Biochemist: The target is UPF0102 protein DMG07_05070, from an Acidobacteriota bacterium. Its site mixes charged side chains, which are costly to strip of water, with nonpolar ones that favor burial. How does a 64-residue minibinder accommodate both?

The target sequence is: MVASRNIRGVAAGHLVVGRRGERLACRFLLARGFDVVARRFRGRSGEIDLVGFDGETLVFVEIKTRASRDFGHPWEFVDWEKQRRLVATAQEFIARYDLGQYGYRFDIVSVVAPGTAEEEIVLYRNAF

The starting binder is: RELIRRLLAASPDEAIEMLEEYDFDDESEDDDEDLEAVFLYVYQMRFHGRATEPVARAVERLLA

Predicted starting complex, target first:
Amino acid sequence: MVASRNIRGVAAGHLVVGRRGERLACRFLLARGFDVVARRFRGRSGEIDLVGFDGETLVFVEIKTRASRDFGHPWEFVDWEKQRRLVATAQEFIARYDLGQYGYRFDIVSVVAPGTAEEEIVLYRNAF
Amino acid sequence: RELIRRLLAASPDEAIEMLEEYDFDDESEDDDEDLEAVFLYVYQMRFHGRATEPVARAVERLLA
């Protein structure tokens, strides 16, 4: 498999890291058995990076990509205001498609140093 | 669009494989709402054999 000229990437210039992070997170979740149904869902209250199913549980996912390692200090905080916006946005998705029969949760996928030998992807279930 | 029609014409198992191979990076951002409905439909048909009414309606409109 020839990965030649990956710097010629699909993205415009230096945005490959960000898009690579989102793509890696999506593939990571698919490999763990998630069924992805939406990316970058926009509601009136905000935006959700990824929506999928883990079995019969509807999962709303926030993807955090970092170019460098940041040991022992995850940005685990999702402050009260952001939590409220994300819950409201998730409820808009649920209402739009009549998905109230499913339980739901919010997860975070952390992507560190995508595209390098130090790449690390971690799923934080029920992050908020 | 063409991807949406392929997904809707495929069997549930084929649609899941197409969804796993689908790279959102390269697709147009238009019709995101249509894609949501299609992916939801595939999931619901696979796990329940039926789709919720808004999903079914959205898919039906795309087939018109």

Structural biologist: We can compare variants, though every structure and binding outcome here is computed, not measured. Each step mutates the template, meaning the best binder so far.

Biochemist: What does Asp23Glu do?

Structural biologist: Asp23, in the binder's helix 2, only grazes target Arg23. The mutation is predicted to be tolerated, and the template stays. Glutamate's extra methylene apparently gives it the reach for a salt bridge to Arg23, but without net benefit.

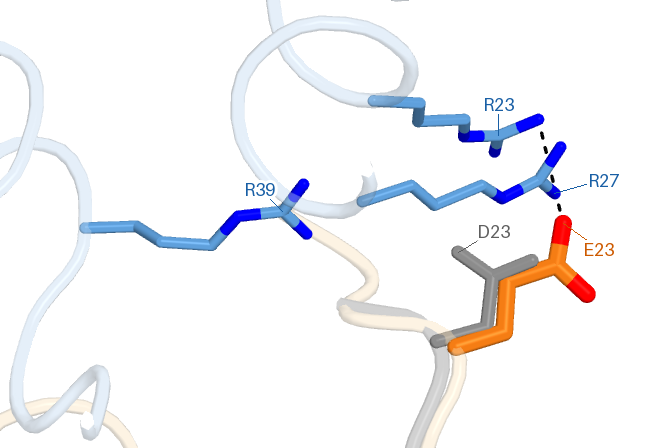
Asp23Glu near target Arg23, Arg27 and Arg39, with the old side chain gray, the new one orange and target residues blue. Throughout, dashed lines are the polar contacts of just the one model drawn; the text counts only contacts that most of the models share.

Biochemist: And Glu36Lys + Pro54Ala?

Structural biologist: Glu36 in helix 3 rests against target Ala38, Phe41 and Tyr97, hydrogen-bonding to the tyrosine. Pro54 in helix 4 touches target Tyr97 and Asp98. Predicted binding is far weaker, so the pair is dropped. No reliable pose emerges. A positive charge near target arginines may be unwelcome, but this step cannot separate the mutations.

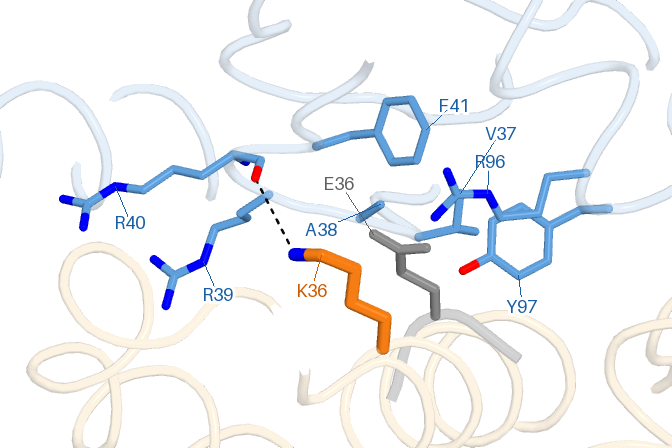
Glu36Lys with target Ala38, Phe41, Arg96 and Tyr97.

Biochemist: What about Glu33Ser?

Structural biologist: Glu33 in helix 3 forms a salt bridge with target Arg96. Predicted binding is essentially unchanged, as is the template. Serine merely brushes target Tyr97, so the bridge seems dispensable.

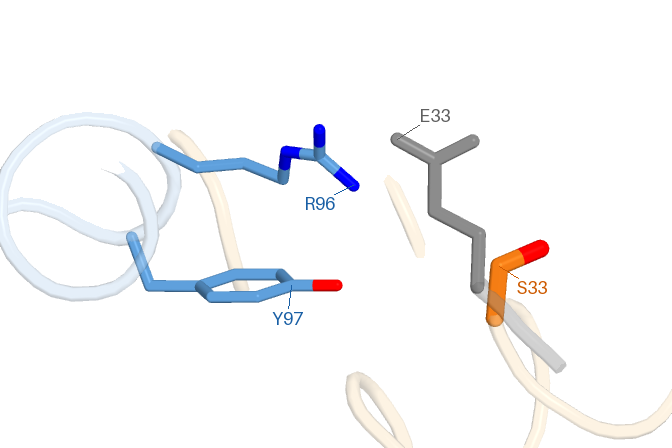
Glu33Ser beside target Arg96 and Tyr97.

Biochemist: How does Phe24Tyr + Glu36Gln fare?

Structural biologist: Phe24 in helix 2 leans on target Arg39, while Glu36 meets target Ala38, Phe41 and Tyr97. The pair is neutral in silico and is not kept. Tyr24 has no consistent partner, but Gln36 retains the Ala38 contact and the hydrogen bond to Tyr97. That bond may matter more than the negative charge.

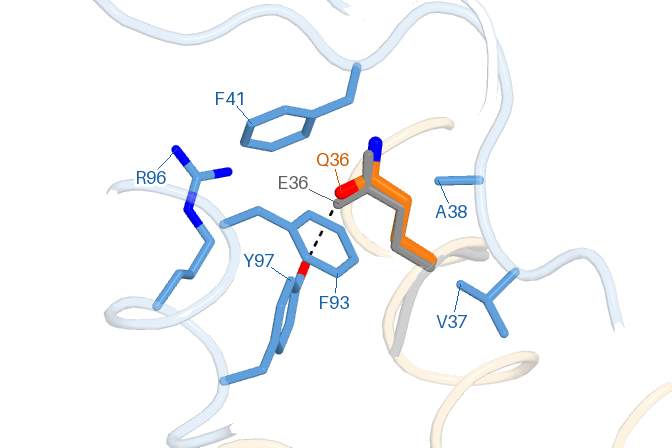
Glu36Gln with target Ala38, Phe41 and Tyr97.

Biochemist: What happens with Phe39Lys?

Structural biologist: Phe39 in helix 3 lies against target Val37. The mutation is predicted to be advantageous and enters the template. Lysine still touches Val37, but the pose shifts. Binder Asp23 gains a salt bridge to target Arg39, and binder Phe24 moves from there to target Arg27. Removing the ring may permit a better fit, even though binder Glu20 now approaches the like-charged target Asp35.

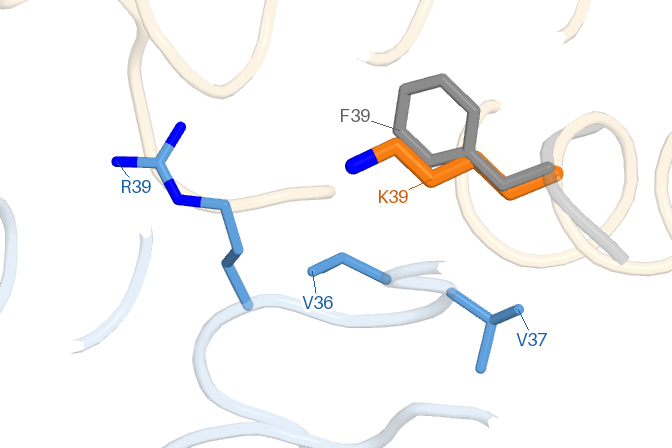
Phe39Lys near target Val36, Val37 and Arg39.

Biochemist: And Ile16Arg + Phe24Ala, both in helix 2?

Structural biologist: Ile16 scarcely reaches target Asp35. Phe24 contacts target Leu30 and Arg27, with a backbone hydrogen bond to the latter. Predicted binding is stronger, and both mutations are carried forward. Arg16 forms a salt bridge with Asp35, while Ala24 keeps the Arg27 contacts. Binder Asp30, Glu36 and Arg46 gain bridges to target Arg42, Arg96 and Asp35 respectively, and binder Glu20 no longer crowds Asp35. Better charge matching is a plausible cause, though neither mutation is isolated.

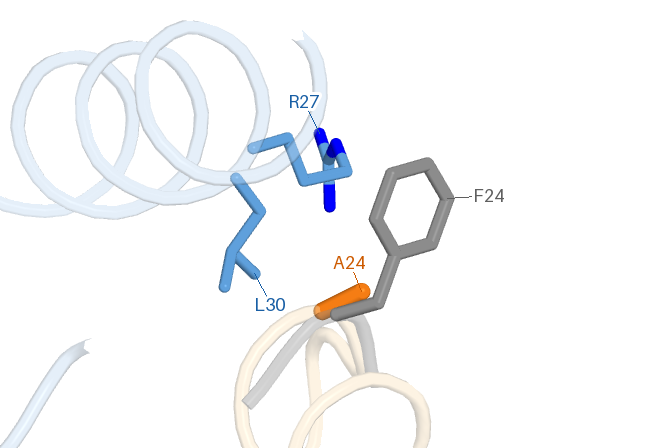
Phe24Ala beside target Arg27 and Leu30.

Biochemist: What about Arg16Tyr + Thr52Phe?

Structural biologist: Arg16 pairs with target Asp35. Thr52, in a loop, hydrogen-bonds to the backbone of target Tyr97 and touches Asp98. The variant is far inferior by the score and is discarded. It cannot be placed with confidence. Tyrosine lacks arginine's charge and phenylalanine lacks threonine's hydroxyl, so either or both could be responsible.

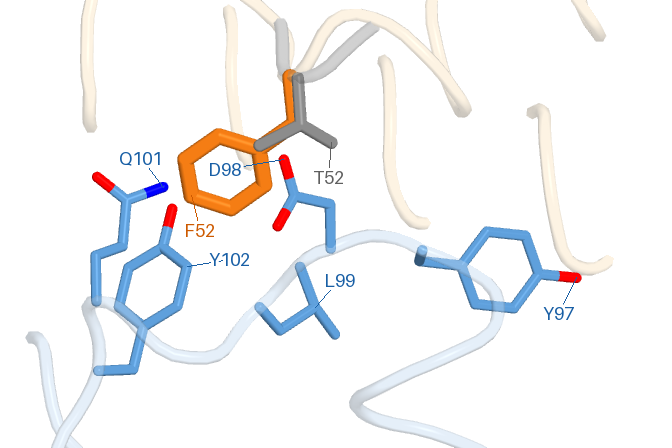
Thr52Phe, laid onto the template's pose, near target Tyr97, Asp98 and Tyr102.

Biochemist: What does Val55Ile do?

Structural biologist: Val55 in helix 4 sits against target Tyr97. The variant performs about equally in silico, so valine stays. Isoleucine makes the same contact, suggesting room for another carbon but no reward. Binder Gln44 gains a hydrogen bond to target Tyr102, while binder Glu36 loses its salt bridge.

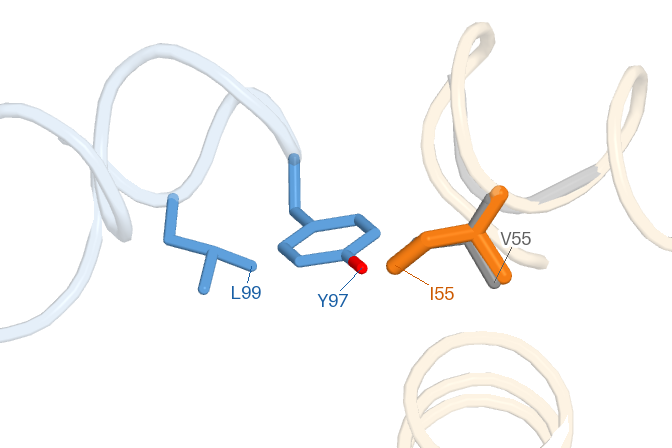
Val55Ile with target Tyr97 and Leu99.

Biochemist: And Glu29Asp?

Structural biologist: This loop residue makes a backbone hydrogen bond to target Arg39. Shortening it is predicted to be tolerated, leaving the template as it is. The bond persists, presumably because it does not depend on side-chain length.

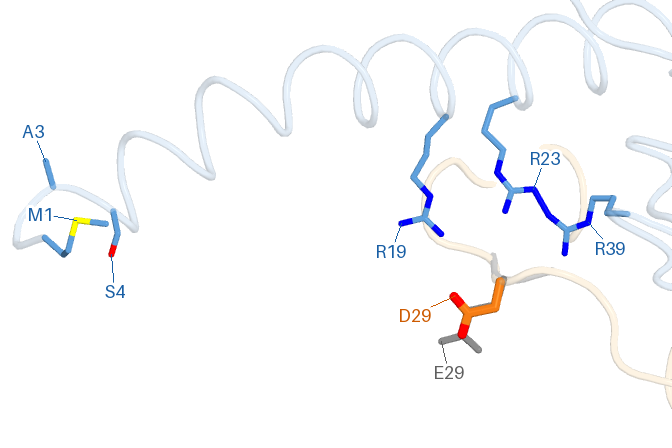
Glu29Asp near target Arg19, Arg23 and Arg39.

Biochemist: How does Lys39Tyr fare?

Structural biologist: Lys39 rests on target Val37. The mutation is predicted to be severely damaging, and lysine remains. Tyrosine also reaches Val37, but binder Ala24 loses its hold on target Arg27, and binder Asp23 trades packing against target Arg39 for a backbone hydrogen bond. As with phenylalanine, a ring here seems to seat helix 2 less favorably.

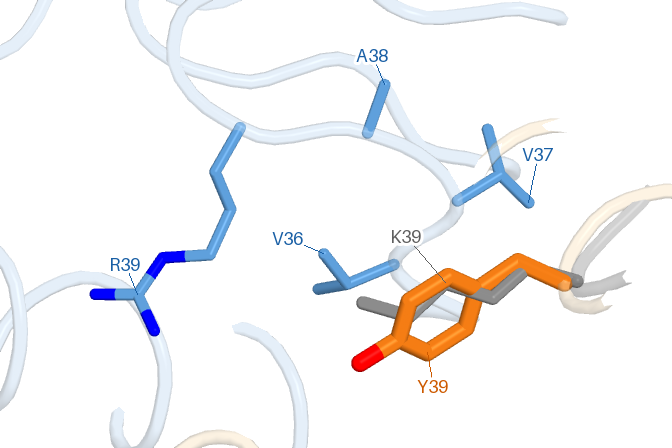
Lys39Tyr beside target Val37, Ala38 and Arg39.

Biochemist: What happens with Asp23Pro?

Structural biologist: Asp23 now lies against target Arg39 and pairs with its charge. Predicted binding is weaker, so the template stands. Proline touches target Cys26 instead, and binder Ala24 lets go of target Arg27. The lost charge and proline's constraint on the helix probably outweigh new contacts from binder Arg16 to target Phe34 and Asp35.

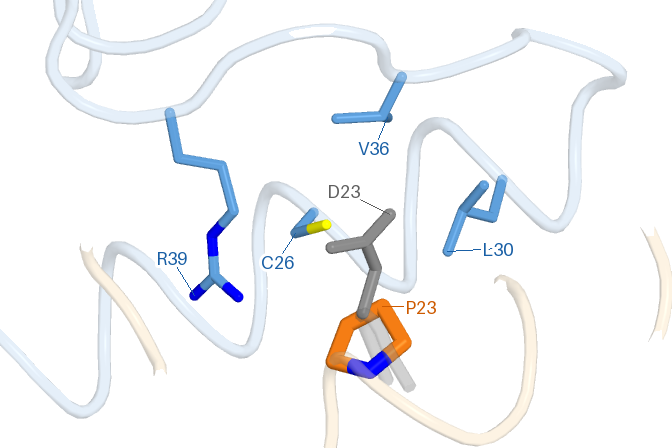
Asp23Pro with target Cys26, Leu30 and Arg39.

Biochemist: And Glu20Thr?

Structural biologist: Glu20 in helix 2 contacts target Leu30. The score hardly moves, and the mutation is not adopted. The shorter threonine only skims Leu30, which suggests that this contact contributes little.

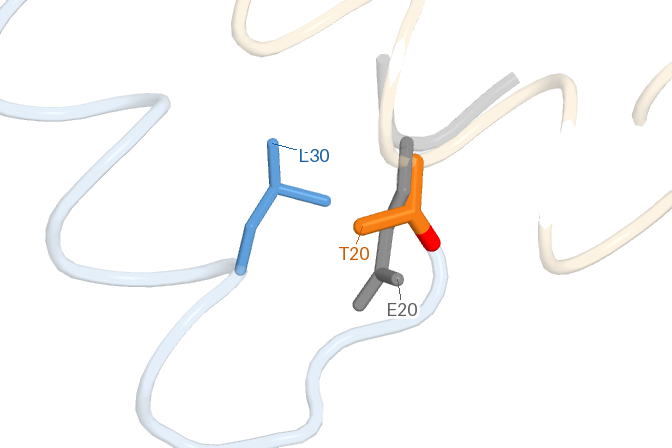
Glu20Thr beside target Leu30.

Biochemist: What about Phe47Val?

Structural biologist: Phe47 in helix 3 leans on target Glu56. The variant outperforms the template in silico and replaces it. Valine touches the same residue, so the contacts do not explain the gain.

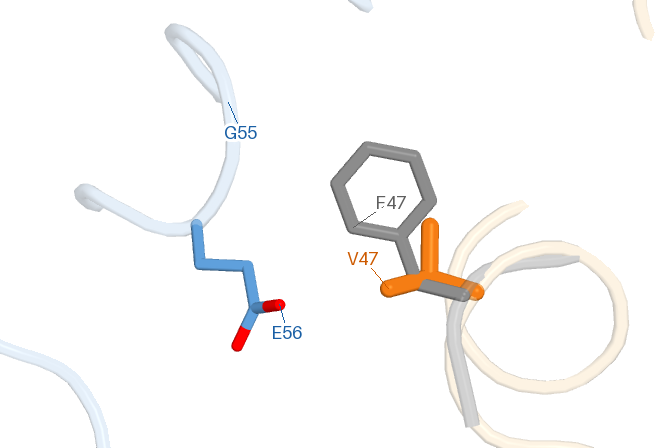
Phe47Val near target Gly55 and Glu56.

Biochemist: What does Ala24Ile do?

Structural biologist: Ala24 touches target Arg27 and hydrogen-bonds to it through the backbone. Predicted binding is similar, so alanine stays. Isoleucine keeps only the packing. Binder Asp26 loses its bridges to target Arg23 and Arg27, while binder Asp25 and Ser28 gain hydrogen bonds to Arg23, perhaps an even exchange.

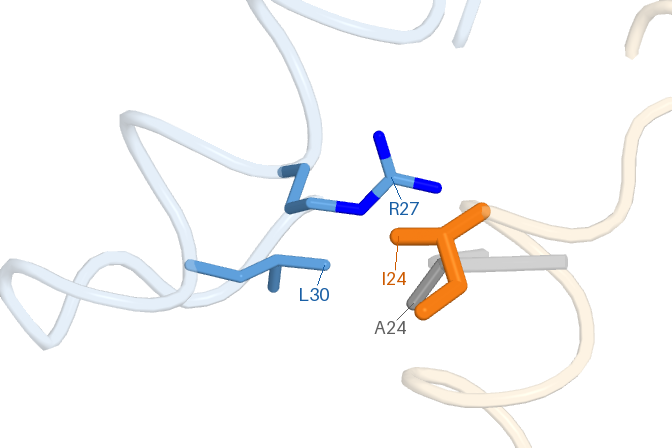
Ala24Ile with target Arg27 and Leu30.

Biochemist: And Asp26Asn + Asp30Glu, in the loop after helix 2?

Structural biologist: Asp26 bridges target Arg23 and Arg27. Asp30 pairs with target Arg40 but lies near target Glu22. The mutations are predicted to be tolerated, without displacing the template. Asn26 makes only glancing contacts, whereas Glu30 bridges to target Arg42 and avoids Glu22. With so many arginines nearby, losses and gains may cancel.

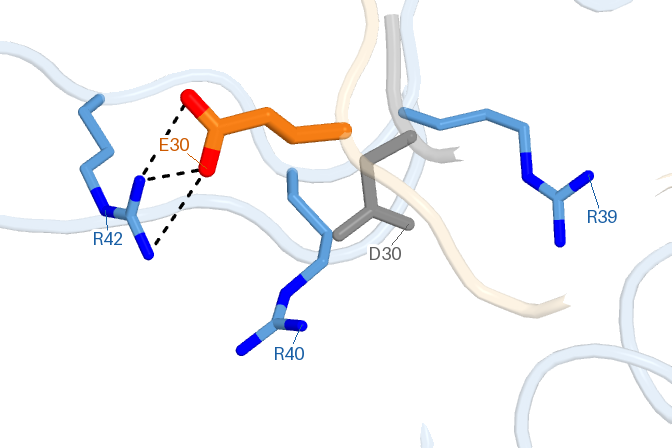
Asp30Glu near target Arg39, Arg40 and Arg42.

Biochemist: How does Pro54Ala fare alone?

Structural biologist: Pro54 lies against target Tyr97 and Asp98. The mutation is predicted to destabilize the complex and is left out. Alanine keeps only Tyr97, and binder Thr52 also loses Asp98, so the ring probably supplies both surface and local shape. This may account for part of the earlier result with Glu36Lys, although the template differs.

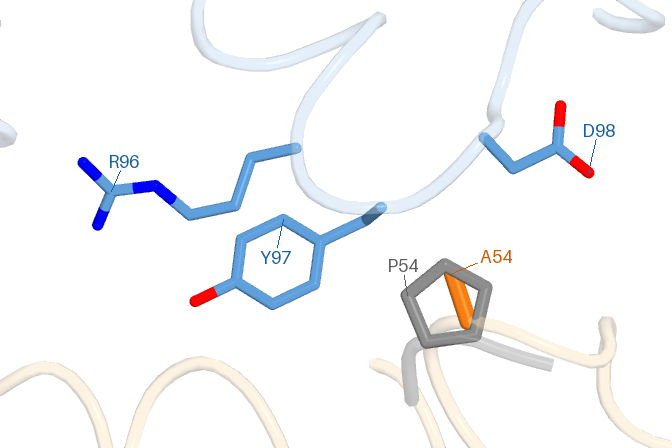
Pro54Ala beside target Tyr97 and Asp98.

Biochemist: What about Asp23Trp + Lys39Trp?

Structural biologist: Asp23 pairs with target Arg39, and Lys39 touches target Val37. The variant underperforms badly in silico, so neither mutation is kept. Trp23 spreads over target Cys26, Val36 and Arg39, and Trp39 stays on Val37. The salt bridge is gone, as are the links from binder Ala24 and Asp26 to target Arg27. Either bulky ring could be the cause.

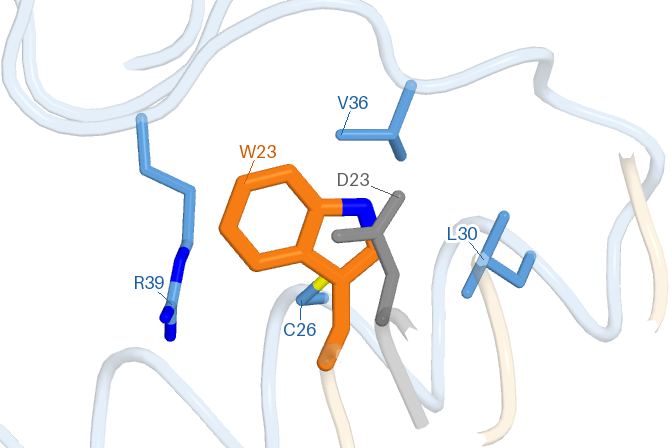
Asp23Trp in the double variant, with target Cys26, Val36 and Arg39.

Biochemist: What happens with Asp31Trp?

Structural biologist: Loop residue Asp31 nestles against target Ala38 and Arg39, using both its backbone and side chain to hydrogen-bond to the Arg39 backbone. Tryptophan is inferior by the score, and aspartate stays. The ring touches target Arg40 instead, and both bonds vanish. A short hydrogen-bond acceptor seems better suited to this target strand.

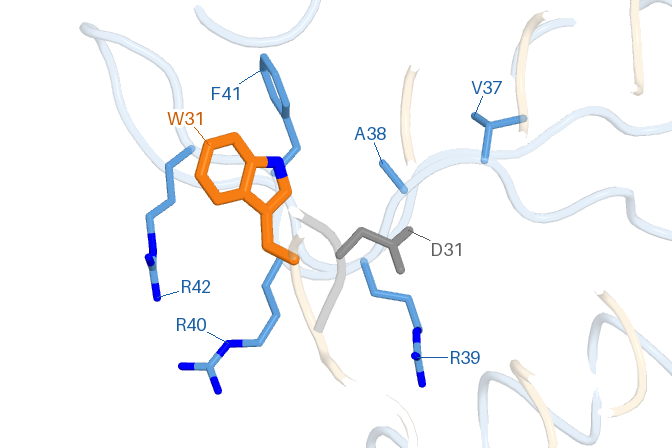
Asp31Trp near target Ala38, Arg39 and Arg40.

Biochemist: And Asp23Trp alone?

Structural biologist: Again the starting contact is the salt bridge to target Arg39. Predicted binding is much weaker, and the template holds. Tryptophan covers target Cys26, Leu30, Val36 and Arg39, but the bridge is lost, along with those from binder Asp26 to target Arg23 and Arg27. Extra nonpolar contact apparently cannot compensate. Since this mutation suffices for a large loss, the double variant says little about Lys39Trp.

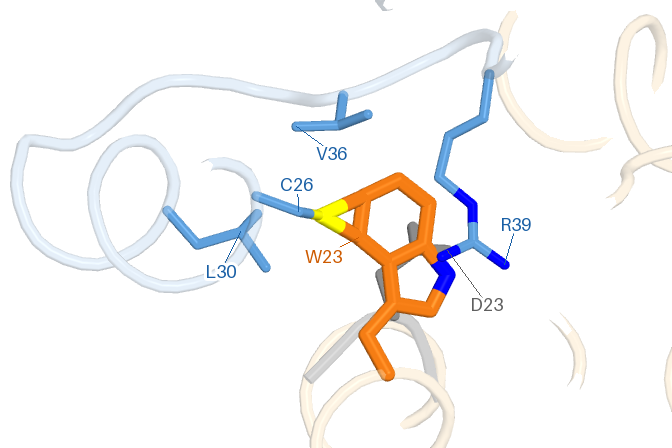
Asp23Trp with target Cys26, Leu30, Val36 and Arg39.

Biochemist: Which design is best overall?

Structural biologist: The one carrying Ile16Arg + Phe24Ala + Phe39Lys + Phe47Val. It far outperforms the start in silico, and its interface is predicted with confidence.

Its sequence is: RELIRRLLAASPDEAREMLEEYDADDESEDDDEDLEAVKLYVYQMRVHGRATEPVARAVERLLA

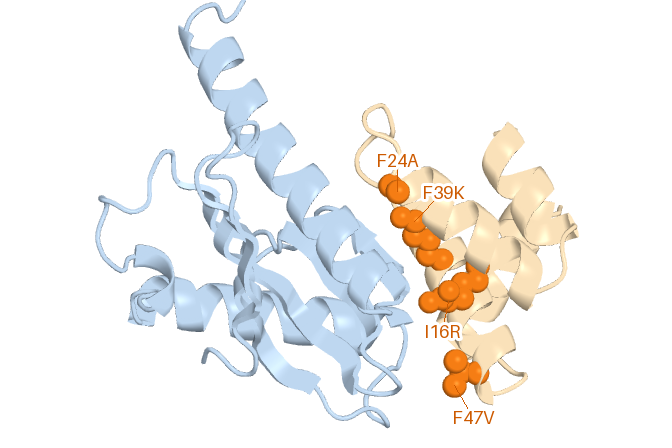
The whole final complex, with the target pale blue, the binder pale orange and side chains that differ from the start as orange spheres.

Biochemist: So what does this target want from a binder?

Structural biologist: The predictions favor a nonpolar center bordered by matched charges. In helix 3, binder Leu40 meets target Val37, Phe53, Phe93, Tyr97 and Leu99, while binder Tyr43 and His48 engage target Tyr102, although no step varies those three. Target Tyr97 is surrounded by binder Glu36, Thr52, Pro54 and Val55. Proline is preferred to alanine at 54, isoleucine is acceptable at 55, and glutamine appears able to supply the hydrogen bond at 36.

Around target Arg39, the modelled preference is for small acidic residues at binder positions 23 and 31. Target Asp35 is met by binder Arg16 and Arg46, though the evidence for Arg16 comes only from paired mutations. Lysine is favored at binder position 39, and valine over phenylalanine at 47. Positions 20, 24, 29 and 33 look more forgiving, as do 26 and 30 when changed conservatively together, so not every salt bridge needs preserving.

In the binder, the predictions argue against phenylalanine or tyrosine at 39, proline or tryptophan at 23, tryptophan at 31, and the pairs Glu36Lys + Pro54Ala and Arg16Tyr + Thr52Phe. They favor keeping a well-placed polar contact over covering more of the target with a large ring.